User: The target is large ribosomal subunit protein bL9 from Candidatus Kuenenbacteria bacterium.

Target sequence: MIFVKMQVILLKDIKTLGKAGEVRNVSDGYAVNFLVPQKLAVMATADKLAELKTKLAKMEKEKKDKLSQDQNLAVRLQGLKLEIKAKAAQGGKLFAGISEKDIAGELKHQRNIIVPEKSIKIQKHIKEIGEQAVTIDLAHGSSANIVIKIIPLE

Starting minibinder: SEEEKEIKELYNEILKLLFEMLIMLLEEDDEDDEELKELVKEHKELGEEVDNWPDKFEGVDDLEEIIKEMKKVLEKMEKLFEKIKARQ

The two are predicted to dock like this:
Amino acid sequence: MIFVKMQVILLKDIKTLGKAGEVRNVSDGYAVNFLVPQKLAVMATADKLAELKTKLAKMEKEKKDKLSQDQNLAVRLQGLKLEIKAKAAQGGKLFAGISEKDIAGELKHQRNIIVPEKSIKIQKHIKEIGEQAVTIDLAHGSSANIVIKIIPLE
Amino acid sequence: SEEEKEIKELYNEILKLLFEMLIMLLEEDDEDDEELKELVKEHKELGEEVDNWPDKFEGVDDLEEIIKEMKKVLEKMEKLFEKIKARQ
């Protein structure tokens, strides 16, 4: 029996073999002489497989919890109308435009909703009194559209 | 036997070359590179062919036939190696 297979657990993403944490059957010479010494894989013993299973279950639960939080946030934001008072000239032009920071601050102040500034997408610069839609892009493709109503500060 | 020694030497050469190509491919970004994606696929297929040799050669008594098949794979690997090397 010159040719023997063995199971290994990959330690890194390897384009031609698989993703980190995957179990692969490879030739024993490849594992013993190249993959294991180079810290690209470890031998898949029963103890290592059990440890991996526990770790993957924990990571999957954490991923699900984060996704659920983002989905709940998207539901709370969808269709939200946020009023922002700003100084405006005659004719309704703002002296200073409304930034992502301003919107994040008002979401926290008015609605107790914390949204990262980089998640707020302003498609067109906000520089006039009136209503304008703004998109909040959350992780994993979750998003919400809110309406910003700019009213004059007296 | 002399045939058994040749098989072991070919096997070690094949695995070394498979590994050298693996390292070269790990250093490249294949996200928008269709040529690189084809090279990665070819490398994966050759590795899987080698990994299947325990099953393929089970019960084969003709060691010269085994050597012949291994030399075919080595030739494919050498051609693939030159393609990968040409990119660097």

All structures and binding effects here are computed, with none confirmed by measurement.

What does the binder mutation Leu26Asp do?

Model: The modelled interface improves, and Asp26 is kept. In helix 1, Leu26 rests against target Ile14, whereas aspartate hydrogen-bonds with target Lys15, including its backbone. This target loop seems to suit a polar partner, and the negative charge may also complement the lysine.

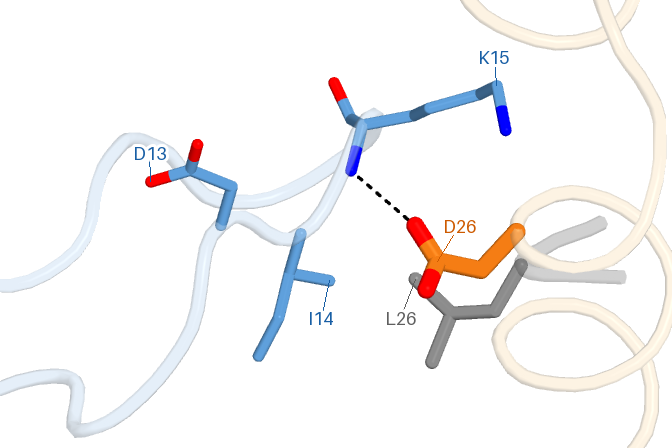
Leu26Asp near target Asp13, Ile14 and Lys15, with the old side chain gray, the new one orange and target residues blue. These views use one predicted model apiece and draw its polar contacts as dashes; only those that persist from model to model count as bonds in the text.

User: What about Leu15Tyr, Leu22Glu, Glu48Ala and Pro54Ser together?

Model: They bring a large predicted loss and are discarded. Beforehand, binder Leu15 touches target Gly29, Tyr30 and Phe34, and binder Leu22 meets target Ile14 and Leu17. In helix 2, Glu48 grazes target Arg24 and Pro54 lies along target Phe3 to Lys5. The variant cannot be placed reliably, so crowding by tyrosine or a charge against hydrophobic residues are only possible causes.

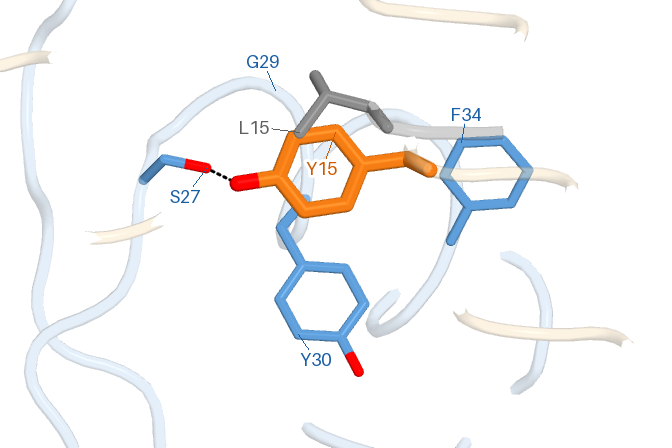
Leu15Tyr with target Ser27, Gly29, Tyr30 and Phe34.

User: And Met70Ile?

Model: Predicted binding is essentially unchanged, so Met70 stays. Both side chains reach target Phe3 from helix 3, suggesting that either hydrophobic shape serves.

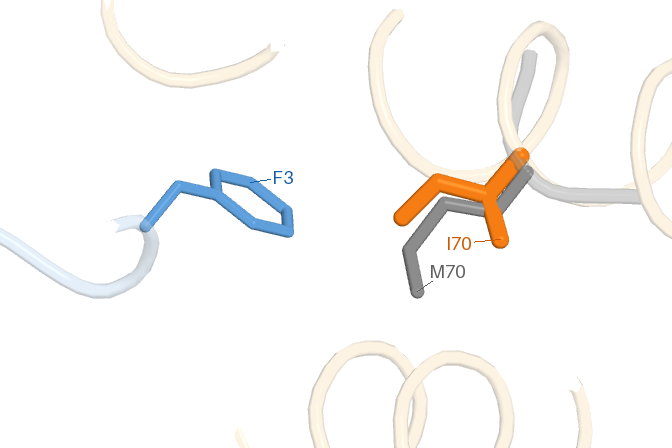
Met70Ile beside target Phe3.

User: How do Tyr11Lys, Leu22Glu, Glu48Pro and Asp55Asn fare?

Model: The modelled interface deteriorates sharply, and none is kept. The mutations remove the binder's Tyr11, which touches target Phe3 and hydrogen-bonds to target Ser27, and the charge that pairs binder Asp55 with target Lys5. Glutamate again replaces the hydrophobic Leu22, and proline could distort helix 2. With no dependable bound structure, the cause remains open.

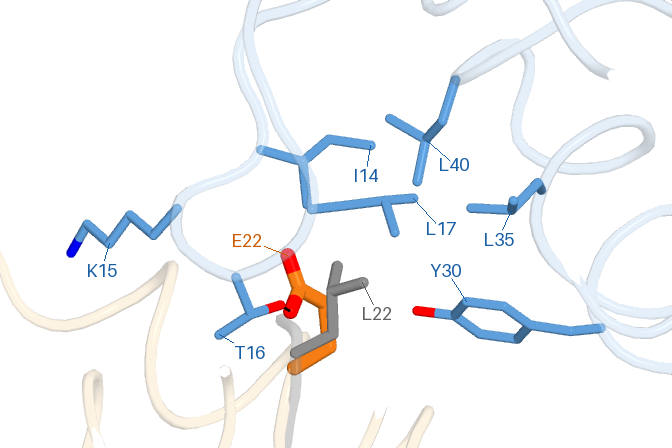
Leu22Glu among target residues including Ile14, Leu17 and Tyr30.

User: What happens with Leu18Arg?

Model: This variant is predicted to bind more tightly and becomes the best design so far. Leucine and arginine both lie against target Tyr30 from helix 1, so the contacts alone do not explain the gain. Arginine's positive charge might interact favorably with the aromatic ring.

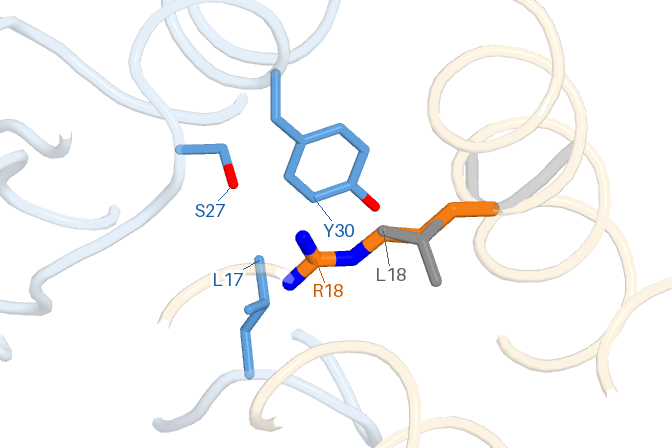
Leu18Arg with target Leu17, Ser27 and Tyr30.

User: What about Phe19Trp, Glu27Gln, Lys44Ser and Phe57Trp?

Model: The modelled interaction gets weaker, so the set is dropped. Binder Phe19 fits against target Tyr30, Phe34, Leu35, Gln38 and Leu40; tryptophan keeps all but Leu35. Binder Gln27 still only brushes target Lys15, Ser44 adds a hydrogen bond to the backbone of target Thr16, and Trp57 stays on target Phe3. Elsewhere, binder Leu15 loses target Phe34, Leu22 loses target Leu17, and Asp26 loses its bond to the backbone of target Lys15. The bulkier Trp19 may shift helix 1, though it is not tested alone.

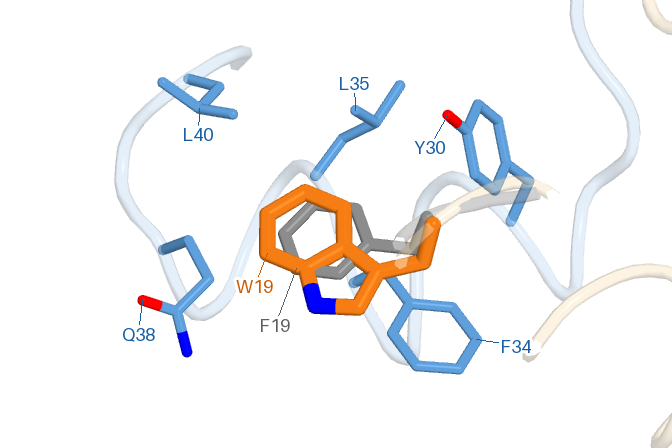
Phe19Trp with target Tyr30, Phe34, Leu35, Gln38 and Leu40.

User: And Glu27Ala, Lys44Arg, Pro54Lys and Asp55Glu?

Model: The prediction holds about level, and none is adopted. Binder position 27 remains peripheral, and Glu55 preserves the salt bridge to target Lys5. Binder Arg44 adds a hydrogen bond to the backbone of target Lys15, while Lys54 gives up contact with target Val4. These differences may be minor or may cancel.

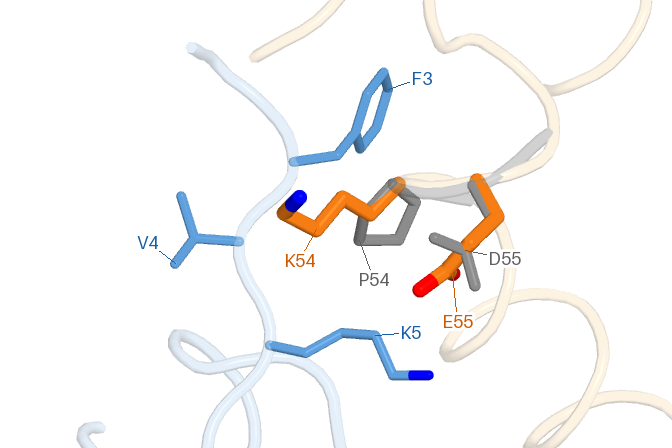
Pro54Lys and Asp55Glu beside target Phe3, Val4 and Lys5.

User: What comes of Leu15Asn, Leu22Ala, His43Leu and Pro54Ser?

Model: There is a predicted gain, and all four carry forward. Binder Asn15 keeps leucine's contacts and adds a hydrogen bond to target Ser27. The small Ala22 lets go of target Ile14 and Leu17, Leu43 touches target Thr16 without histidine's hydrogen bond, and Ser54 retains target Phe3 and Val4 but not Lys5.

Elsewhere, binder Asn52 gains a hydrogen bond to target Lys5, Asp26 settles against target Lys15, and Asp51 loses a bond to target Ser27. No single mutation can take the credit.

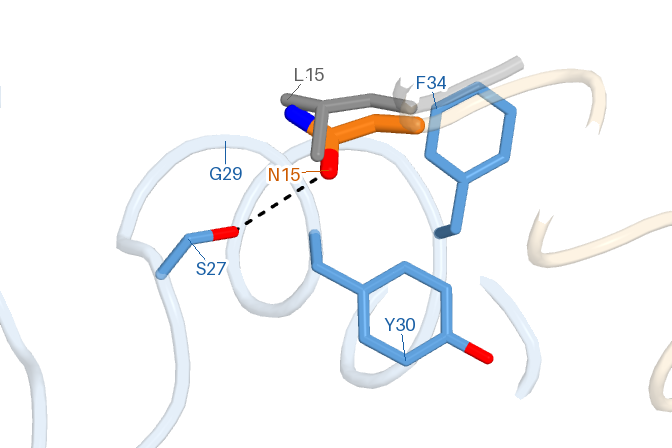
Leu15Asn with target Ser27, Gly29, Tyr30 and Phe34.

User: What does Tyr11Asn do?

Model: Modelled binding stays much the same, and Tyr11 remains. In the best design so far, this helix 1 tyrosine touches target Phe3, Ser27 and Gly29 and hydrogen-bonds to target Asp28. Asparagine scarcely reaches Phe3, and binder Asn15 and Asp26 also lose contacts. The contacts do not explain why this costs so little.

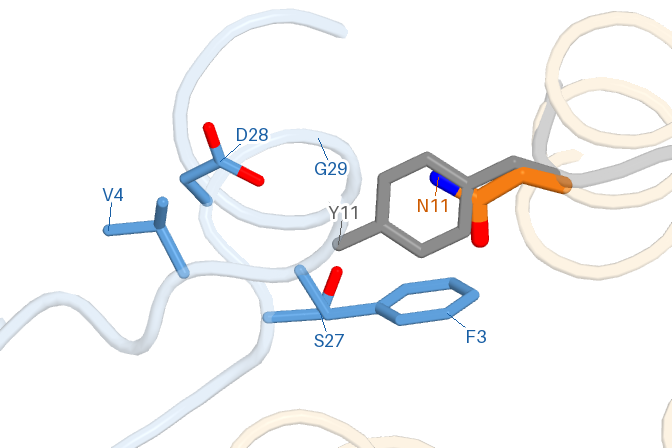
Tyr11Asn with target Phe3, Val4, Ser27, Asp28 and Gly29.

User: How about Phe57Tyr?

Model: It gives no clear predicted gain or loss, so Phe57 stays. Either ring meets target Phe3 from helix 2, and the added hydroxyl appears tolerated, although binder Ile7 loses touch with target Ile2.

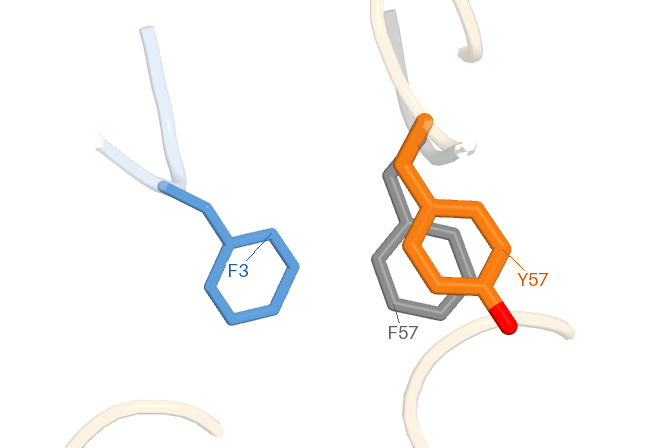
Phe57Tyr beside target Phe3.

User: And Asn15Lys?

Model: The variant is predicted to bind far more weakly and is rejected. The new lysine touches only target Gly29, losing target Ser27, Tyr30 and Phe34. Binder Tyr11 and Asp26 also lose hydrogen bonds, and binder Lys16 parts from target Phe34. A long, positively charged side chain probably fits poorly at this spot on the target's helix.

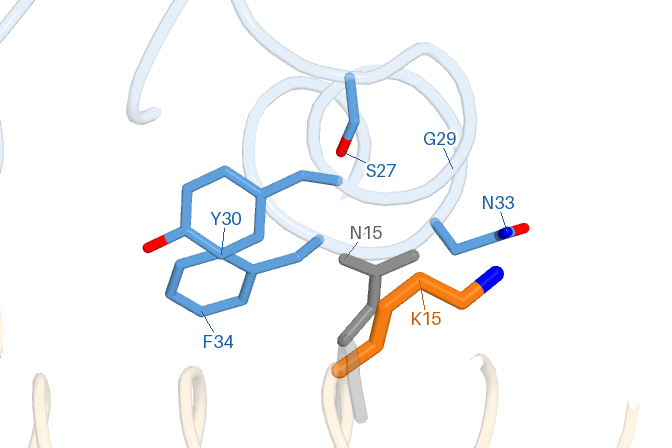
Asn15Lys with target Ser27, Gly29, Tyr30, Asn33 and Phe34.

User: What about Asn15Val, Asp26Trp, Asp51Tyr and Ser54Thr?

Model: The modelled interaction gets much weaker, and the best design so far stands. Bulky rings replace binder Asp26 and Asp51, which hydrogen-bond to the target backbone at Lys15 and Ser27. Valine and threonine, branched close to the backbone, also tend to suit helices poorly. Either factor could matter, but the variant has no trustworthy binding arrangement to inspect.

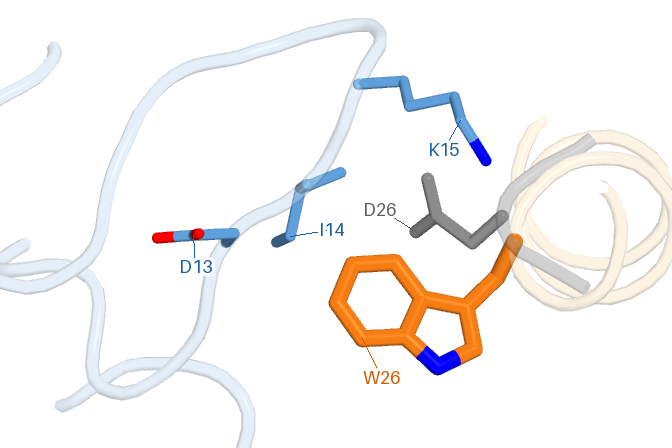
Asp26Trp, laid onto the earlier design's pose, near target Asp13, Ile14 and Lys15.

User: How does Lys44Val fare?

Model: The modelled interface is about as good as before, and Lys44 is retained. Both residues touch target Thr16 from helix 2, though binder Val40 loses its own contact with that threonine. The charge here seems dispensable.

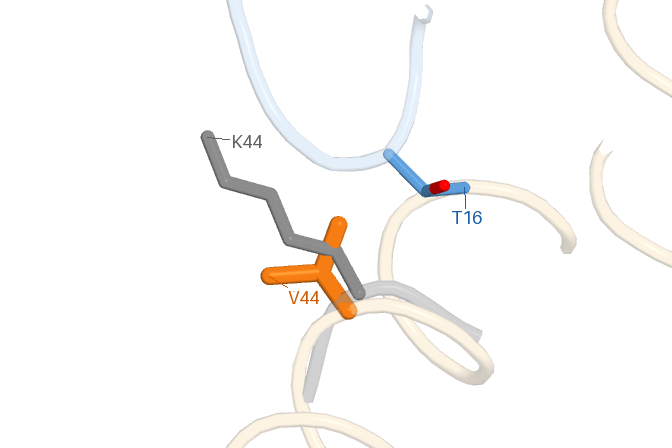
Lys44Val beside target Thr16.

User: What happens with Asn15Met?

Model: Predicted binding hardly moves, so Asn15 stays. Methionine lies against target Ser27, Tyr30 and Phe34 without asparagine's hydrogen bond. Binder Tyr11 gains a hydrogen bond to target Gly29, as do binder Val50 and Asp51 to target Ser27, while binder Asp30 and Ser54 lose contacts. Since methionine is also long, lysine's trouble more likely comes from its charge.

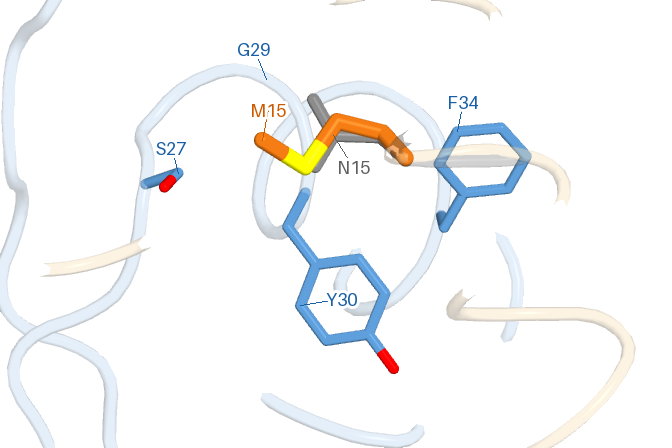
Asn15Met with target Ser27, Gly29, Tyr30 and Phe34.

User: And Asn15Leu?

Model: The modelled interaction is about equally strong, and Asn15 is kept. Restoring leucine preserves contact with target Gly29, Tyr30 and Phe34. The hydrogen bond to target Ser27 goes, but binder Val50 and Asp51 gain bonds to that serine, perhaps compensating. The earlier four-mutation gain therefore does not appear to depend on asparagine.

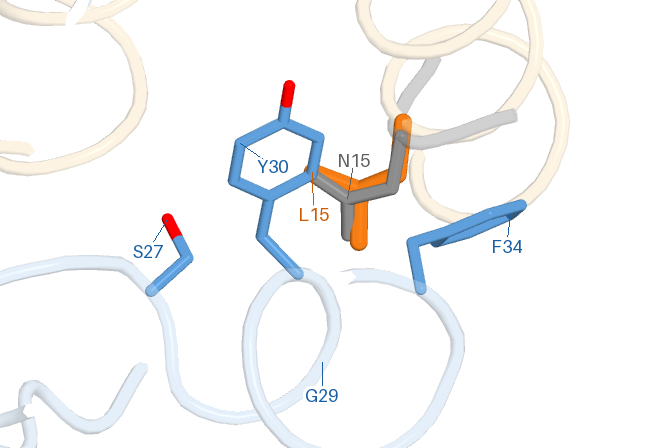
Asn15Leu with target Ser27, Gly29, Tyr30 and Phe34.

User: Which design is best overall, and what does this target want from a binder?

Model: The best carries Leu15Asn, Leu18Arg, Leu22Ala, Leu26Asp, His43Leu and Pro54Ser. It is predicted to bind far more tightly than the start, with a confidently modelled interface.

Final sequence: SEEEKEIKELYNEINKLRFEMAIMLDEEDDEDDEELKELVKELKELGEEVDNWSDKFEGVDDLEEIIKEMKKVLEKMEKLFEKIKARQ

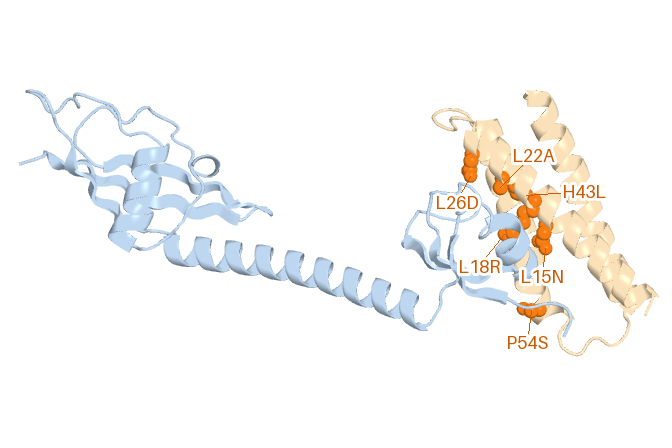
The final complex, with the target pale blue, the binder pale orange and side chains that differ from the start as orange spheres.

The predictions favor hydrophobic and aromatic residues around target Phe3, supplied by binder Ile7, Trp53, Phe57, Ile66 and Met70. Against the target helix bearing Tyr30 and Phe34, they favor a binder with Arg18, the retained Phe19 and an uncharged residue at 15, where asparagine, leucine and methionine perform alike.

Polar contacts complete the modelled interface. Aspartate is favored over leucine at binder position 26, beside target Lys15. Binder Asp51 bonds to the backbone of target Ser27, while binder Asn52 and Asp55 engage target Lys5. Binder positions 11, 44, 57 and 70 tolerate the single mutations tried.

The clearest thing to avoid is lysine at binder position 15. Glutamate at 22, tryptophan at 19, proline at 48 and large rings at 26 and 51 also call for caution, though their predicted losses arise only alongside other mutations.